The target was a Bacteroidota protein annotated as "nucleoside-diphosphate sugar".

Target sequence: MNESTTKTALVFGASGLIGKFLSEQLISDPRYSKVVIFVREKLHVASPSIEQIIFNPEKFDEIENLFNRSHVFCCIGSTRKKAGSNEKFFKIDHDLVERIAQNAARNKAEAFVVVSSVGASADSGNFYLRTKGLMELSIKTFQFSNISIMRPSILLGMRSESRFLENIGKQIAVLTSPLMVGKFRKYKPIHAADVAKAMIIAAFKGKGIFVYESDEIDQLAKNTI

Starting minibinder: SLEAMLKRLDDDQLEKIEASVQADLDQSIRDMKASGKDSPASRRARSNLRNLIKIIQELIDQQ

Predicted starting complex, target first:
């Protein structure tokens, strides 16, 4: 593989569940010659070849030179409780993500791959889903060769939790099934390692704007689409 | 019990479930208004979803 065909991977939200699996998968992928994670504080990582940059969201000019021809993976996500308010949640899950995408596009990043959520909609009455939907709309306005949006359902971090989370999903689906044509896929959990794998595959899918529902994420991770 | 199982989830998991249940509830209300039809089973399902949302919100507040 020659230098002109290898990429730099840039990971935001690397301390989260998906971001940790993603960073490990990227360092093992020969299509990437450089993997940079942006963190608020240095992480314990399995590979010392992963470069860590303490990222200040007020100072994008310090990292601008990294974006050119790169693949940007954005795994940023908070909760309203952790953020402390709806307003603070919006500043992270919409505004910060938008600023990353804006700077990445301005500096000629090739692909922008972002984690959203099942049910994301700018018209949702739920603030979490509306925030994610508005973020998706904003990201789509920027100039990238590839924009890939992942809408995962409930995340698994450990295989031992699979049966437990599936039981929760089934019980919820039973409550909805008599009268709403249930879309059980929104309650079927998905492993964070599979989301990470799908994000990498999506970055190489070619030119376009792609939105992947949770079952499509699973299919990508299995190479069946 | 479902509440006992939900107590073992983290905030991210609980918020995502809450959002999905709210979307289903909202869709059921829109379908009812569009069709002009509502059944006892539909009302029970919406009541169950409202109760589930309340439980999840309380669990998030406790963590």
């Amino acid at each position: 593989m020659n230098e002109s065909t290898t990429k730099t991977a840039l990971v935001f939200g690397a301390s989260g569940l998906i971001g940790k699996f993603l960073s490990e998968q990227l360092i093992s992928d020969p299509r990437y010659s450089k993997v940079v994670i942006f963190v608020r504080e240095k992480l314990h990582v399995a590979s010392p070849s992963i470069e860590q940059i303490i990222f200040n969201p007020e100072k994008f000019d310090e990292i601008e030179n990294l974006f050119n021809r790169s693949h940007v993976f954005c795994c940023i996500g908070s909760t309203r409780k952790k953020a402390g308010s709806n307003e603070k949640f919006f500043k992270i899950d919409h505004d910060l993500v938008e600023r990353i995408a804006q700077n990445a596009a301005r500096n000629k990043a090739e692909a922008f791959v972002v984690v959203s959520s099942v049910g994301a909609s700018a018209d949702s009455g739920n603030f979490y889903l509306r925030t994610k939907g508005l973020m998706e709309l904003s990201i789509k306005t920027f100039q990238f060769s590839n924009i890939s949006i992942m809408r995962p359902s409930i995340l698994l971090g450990m295989r031992s939790e699979s049966r437990f989370l599936e039981n929760i999903g089934k019980q919820i689906a039973v409550l909805t099934s008599p009268l709403m044509v249930g879309k059980f896929r929104k309650y079927k959990p998905i492993h964070a390692a599979d989301v990470a794998k799908a994000m990498i595959i999506a970055a190489f899918k070619g030119k376009g704007i792609f939105v992947y529902e949770s079952d499509e994420i699973d299919q990508l991770a299995k190479n069946t689409i | 019990s479902l509440e006992a199982m939900l107590k073992r989830l983290d905030d991210d998991q609980l918020e995502k479930i809450e959002a999905s249940v709210q979307a289903d509830l909202d869709q059921s209300i829109r379908d009812m208004k569009a069709s002009g039809k509502d059944s006892p089973a539909s009302r029970r399902a919406r009541s169950n979803l409202r109760n589930l949302i309340k439980i999840i919100q309380e669990l998030i507040d406790q963590q």

All structures and outcomes here were computed rather than measured, so real binding may differ.

## Round 1: D11A and A19I

Binder D11 grazed target T79 and K81, while A19 rested on target Y128 and L129. Set against the starting design, the variant was predicted to bind better and became the current lead.

A11 made no steady contact, and I19 kept both partners. A larger nonpolar group at 19 or the removal of a charge at 11 may have helped, but the effects were not separated.

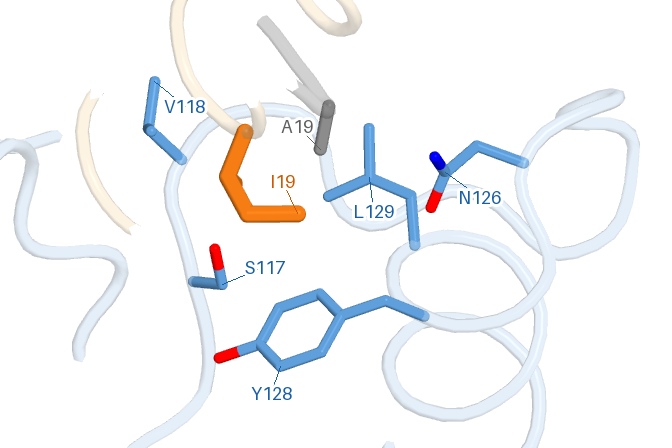
A19I near target Y128 and L129, with the old side chain gray, the new one orange and target residues blue. The close-ups each come from a single predicted structure, whose polar contacts are dashed; the description keeps to bonds found in a majority of the models.

## Round 2: I19Q and D26H

Binder I19 lay against target Y128 and L129, and D26 hydrogen-bonded to target S124. In this variant, modelled binding was far weaker than in the current lead, and both mutations were dropped.

The binder could not be placed reliably, leaving no new contacts to interpret. A polar amide on a hydrophobic patch and disruption of the S124 bond were both plausible causes.

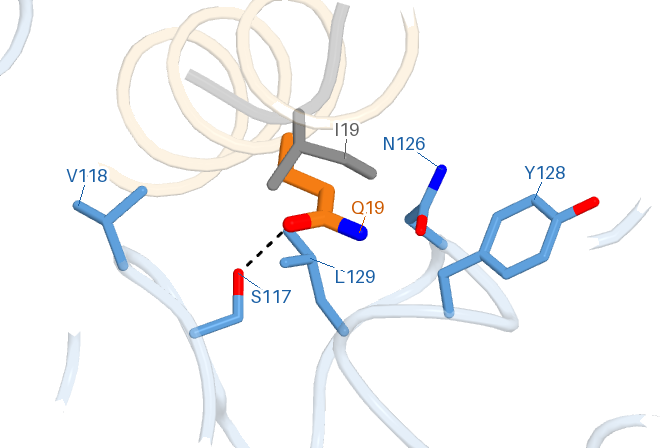
I19Q near target V118, Y128 and L129.

## Round 3: K16L and D24I

Binder K16 touched target L155, while D24 leaned on and hydrogen-bonded to target Y187. The pair appeared to leave predicted affinity far higher, and both were carried forward.

L16 settled against target T79 and Y128, and I24 against target T176, F184 and Y187. Nonpolar side chains probably covered these surfaces without the cost of stripping water from a charge, though neither mutation could be credited alone.

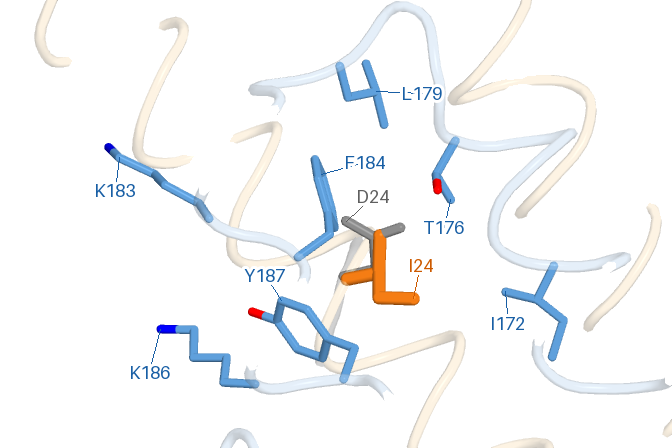
D24I among target T176, F184 and Y187.

## Round 4: D12S and S28V

Binder D12 hydrogen-bonded to target T79 and contacted K82, while S28 met target L179. Incorporating the mutations did not appreciably alter computed affinity, so neither was kept.

S12 only brushed K82, and V28 stayed on L179. A new hydrogen bond from binder E15 to T79 may have offset the lost one.

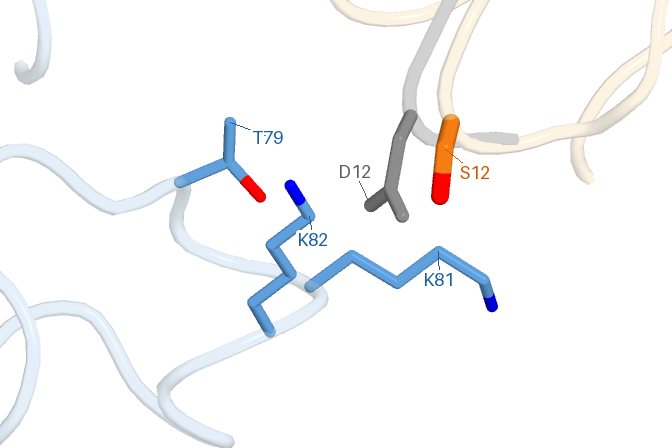
D12S beside target T79, K81 and K82.

## Round 5: I19A and S20Y

Binder I19 sat on target Y128 and L129, and S20 on target I154. Compared with the current lead, the variant showed superior predicted binding and replaced it.

A19 retained both partners. Y20 spanned target I154, I172 and Y187 and hydrogen-bonded to the Y187 backbone, so its ring probably filled hydrophobic space that serine could not. The return to alanine suggested that bulk at 19 was dispensable here.

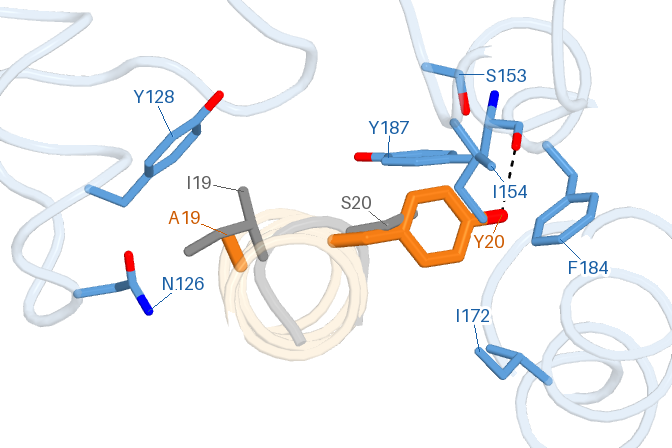
S20Y and I19A with target Y128, I154, I172 and Y187.

## Round 6: E15K and E18L

Binder E15 lay along target T79 and R80, hydrogen-bonding to the backbone of R80 and K81, whereas E18 skimmed target N126. The modelled association was much weaker in this variant, and the current lead stood.

K15 found no lasting contact, while L18 remained marginal. Charge reversal at 15 was the likelier cause, since lysine cannot accept backbone hydrogen bonds and would face a positively charged stretch.

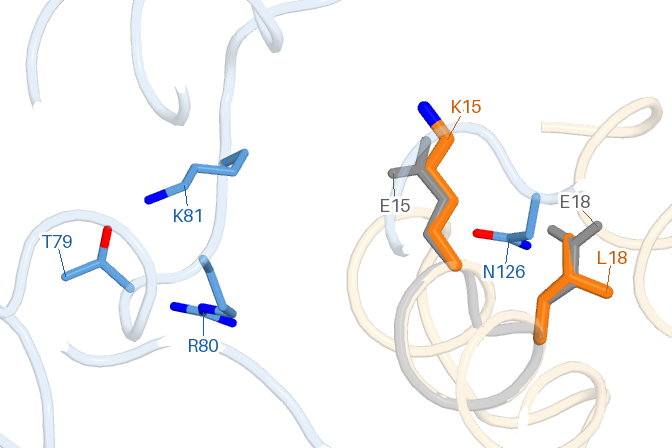
E15K and E18L with target T79, R80, K81 and N126.

## Round 7: E15D and D26G

Binder E15 held the target backbone at R80 and K81, and D26 bonded to target S124. These mutations seemed to leave expected affinity far lower and were discarded.

The shorter D15 kept the R80 backbone bond and formed a salt bridge with that residue, but missed K81. G26 lost S124, and glycine may also have loosened the binder's second helix. Either mutation could have driven the drop.

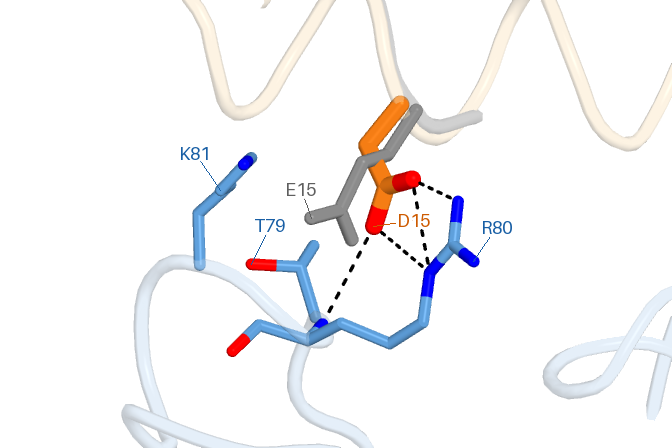
E15D beside target T79, R80 and K81.

## Round 8: A11Q and Y20F

Binder A11 now touched target K81, and Y20 contacted target I154, I172 and Y187. Introducing the pair left predicted affinity about the same, and the current lead was retained.

Q11 still met K81. F20 kept its neighbours but lacked the bond to the Y187 backbone, suggesting that the ring mattered more than the hydroxyl.

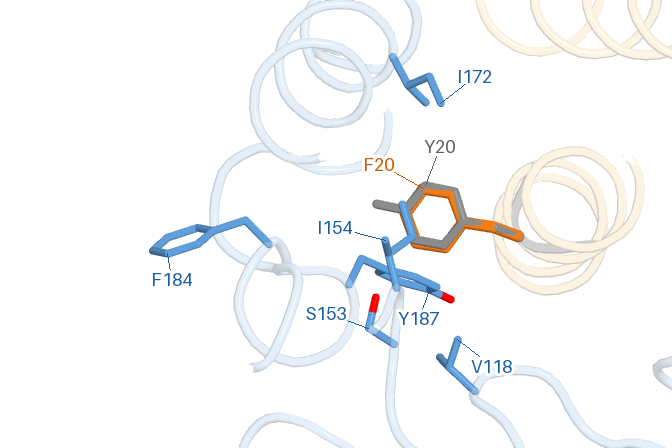
Y20F among target I154, I172 and Y187.

## Round 9: Y20N and I24W

Binder Y20 nestled among target I154, I172 and Y187, with I24 nearby on target T176 and Y187. Against the current lead, computed binding was inferior, so neither mutation advanced.

N20 hydrogen-bonded to target S153 and kept I154 but lost the other partners. W24 spread onto target I172, A173, M180 and F184, while binder S28 and R46 lost target L179. The missing ring at 20, crowding by tryptophan, or both may have outweighed the wider coverage.

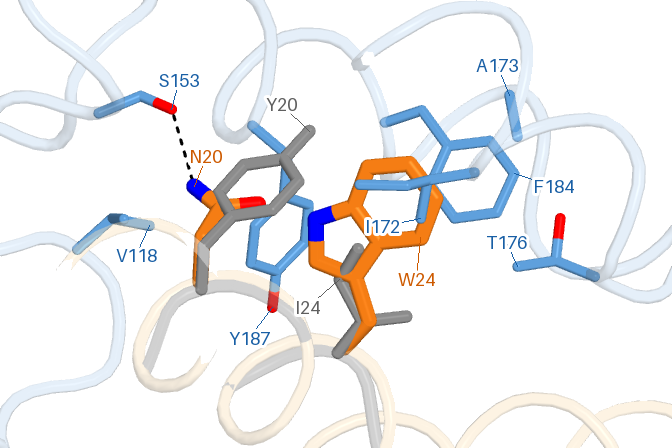
I24W and Y20N with target S153, I172, T176, F184 and Y187.

## Round 10: Y20V and Q27M

Binder Y20 bridged target I154, I172 and Y187, and Q27 hydrogen-bonded to target K186. In this variant, the predicted hold on the target was weaker, and it was set aside.

V20 reached only I154, and M27 traded its hydrogen bond for contact with target M180. Valine was probably too short to replace a ring, although the lost bond could also have contributed.

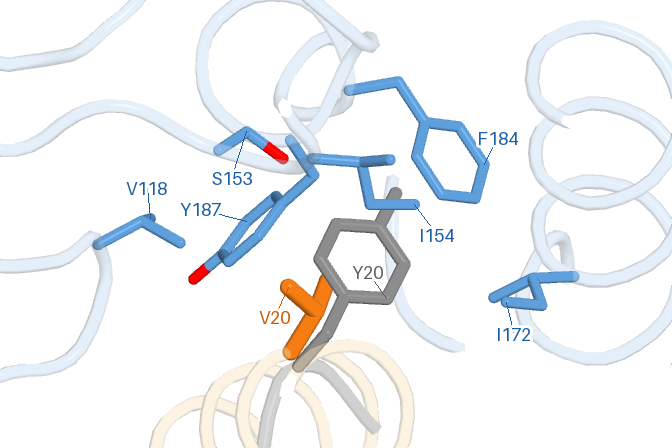
Y20V near target I154, I172 and Y187.

## Round 11: E15S and I17V

Binder E15 gripped the backbone of target R80 and K81, and I17 rested on target I154. The substitutions appeared to lower modelled affinity sharply and were not adopted.

S15 had no stable partner, and V17 only grazed target I168 and I172. Both side chains probably lacked the reach to maintain the old contacts.

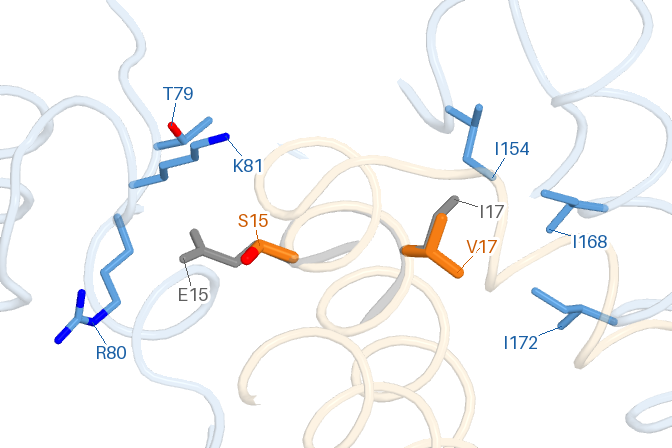
E15S and I17V with target R80, K81, I154, I168 and I172.

## Round 12: L9I and S28H

Binder L9, in the loop after the first helix, covered target F164 and I168, while S28 touched target L179. Adding the mutations made little difference to expected affinity, and the current lead stayed.

I9 preserved both contacts, as might be expected of a similar hydrophobe. H28 added target T176 and M180, but binder A45 and R46 lost target P178 and L179, respectively, perhaps cancelling any gain.

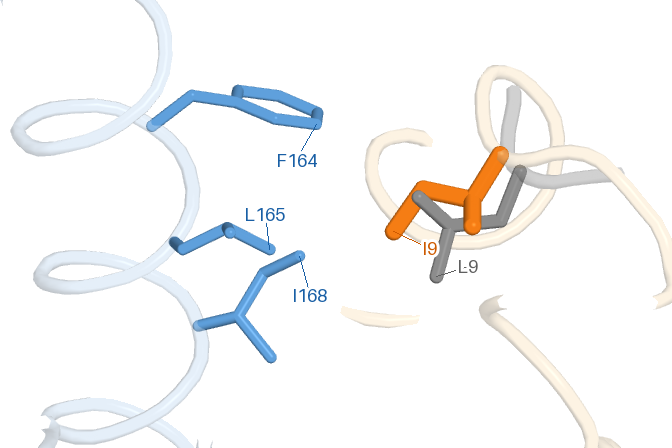
L9I beside target F164, L165 and I168.

## Round 13: M5Q and L52V

Binder M5 stretched across target F164, N167, I168 and Q171, whereas L52 scarcely reached target I172 and L175. Predicted binding was indistinguishable from that of the current lead, which was kept.

Q5 retained I168 and hydrogen-bonded to Q171, possibly compensating for reduced packing. V52 remained at the fringe, near L175.

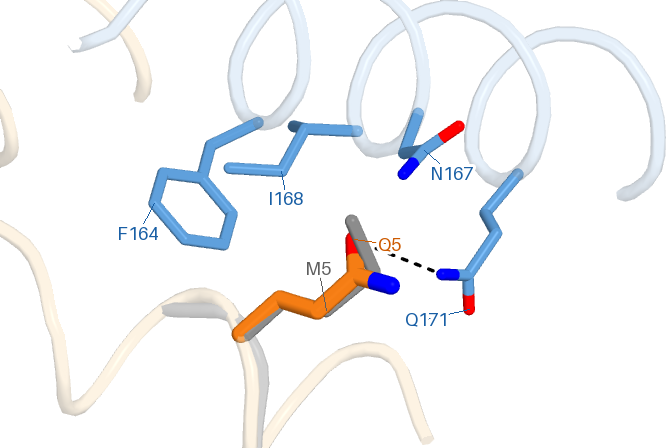
M5Q with target F164, N167, I168 and Q171.

## Round 14: S1N and L16Y

Binder S1 had no regular target partner, and L16 lay against target T79 and Y128. In this variant, computed binding was weaker, so both mutations were dropped.

N1 stayed free and Y16 kept the same partners, so the contacts did not explain the decline. Tyrosine may have fitted that space less comfortably than leucine.

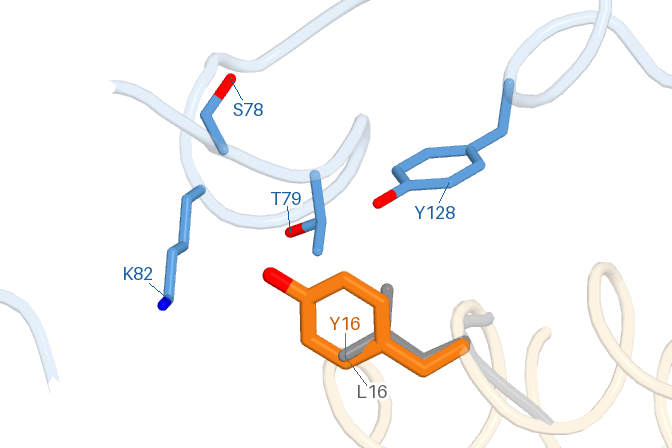
L16Y near target T79, K82 and Y128.

## Round 15: Y20F and L49Y

Binder Y20 occupied the target patch of I154, I172 and Y187, while L49, on the third helix, touched target T176. Predicted affinity seemed to stay about where it was, and neither mutation was retained.

F20 again preserved the ring contacts. Y49 added packing against target I172 and L175 and hydrogen bonds to the I172 and T176 backbone, but binder I24 lost T176, suggesting an exchange of contacts with little net benefit.

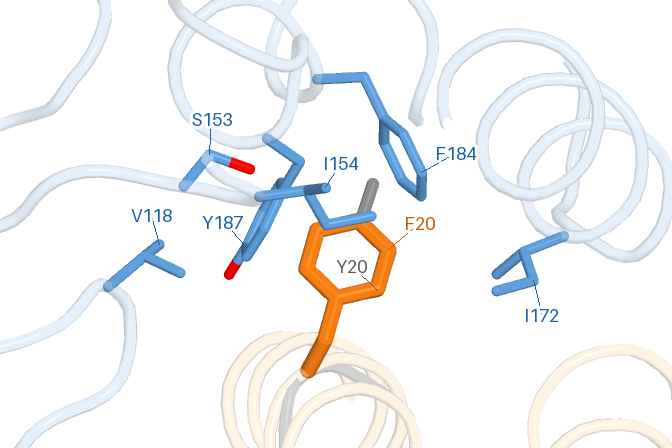
Y20F beside target I154, I172, F184 and Y187.

## Round 16: M5Y and E15M

Binder M5 contacted target F164, N167, I168 and Q171, and E15 bonded to the backbone of target R80 and K81. Incorporating the pair reduced modelled affinity, leaving the current lead in place.

Y5 lost Q171 but kept the rest and hydrogen-bonded to N167. M15 made no persistent contact, implying that length without a carboxylate was insufficient there.

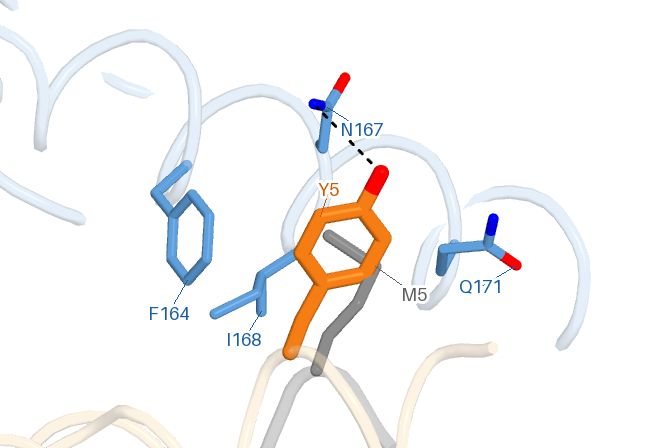
M5Y with target F164, N167, I168 and Q171.

## Final design

The best design came from round 5. It carried D11A, K16L, S20Y and D24I and was predicted to bind far better than the start.

Final sequence: SLEAMLKRLDADQLELIEAYVQAILDQSIRDMKASGKDSPASRRARSNLRNLIKIIQELIDQQ

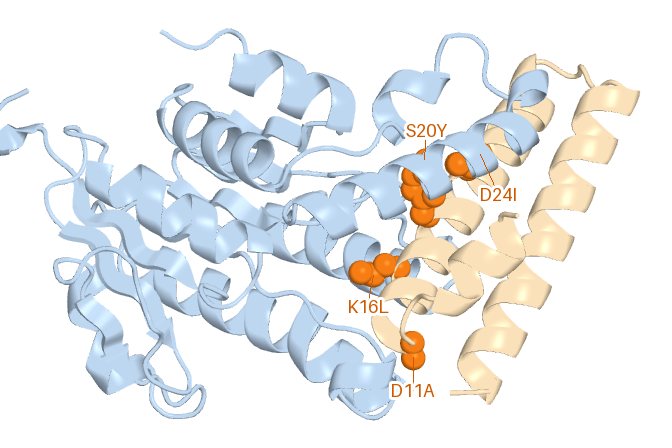
The final complex, with the target pale blue, the binder pale orange and side chains that differ from the start as orange spheres.

## What the target wants

The predictions favored a nonpolar face on the binder's second helix: leucine at 16 against target T79 and Y128, tyrosine or phenylalanine at 20 among target I154, I172 and Y187, and isoleucine at 24 against target T176 and Y187. Alanine sufficed at 19. Binder M5 and L9 covered target F164 and I168, with glutamine tolerated at 5 and isoleucine at 9.

They also favored keeping polar anchors, with binder E15 on the backbone of target R80 and K81 and, less certainly, D26 on target S124. Every variant replacing either fared worse, though always alongside another mutation. With the same caveat, the predictions argued against lysine or tyrosine at 16, small side chains at 20, and aspartate or tryptophan at 24.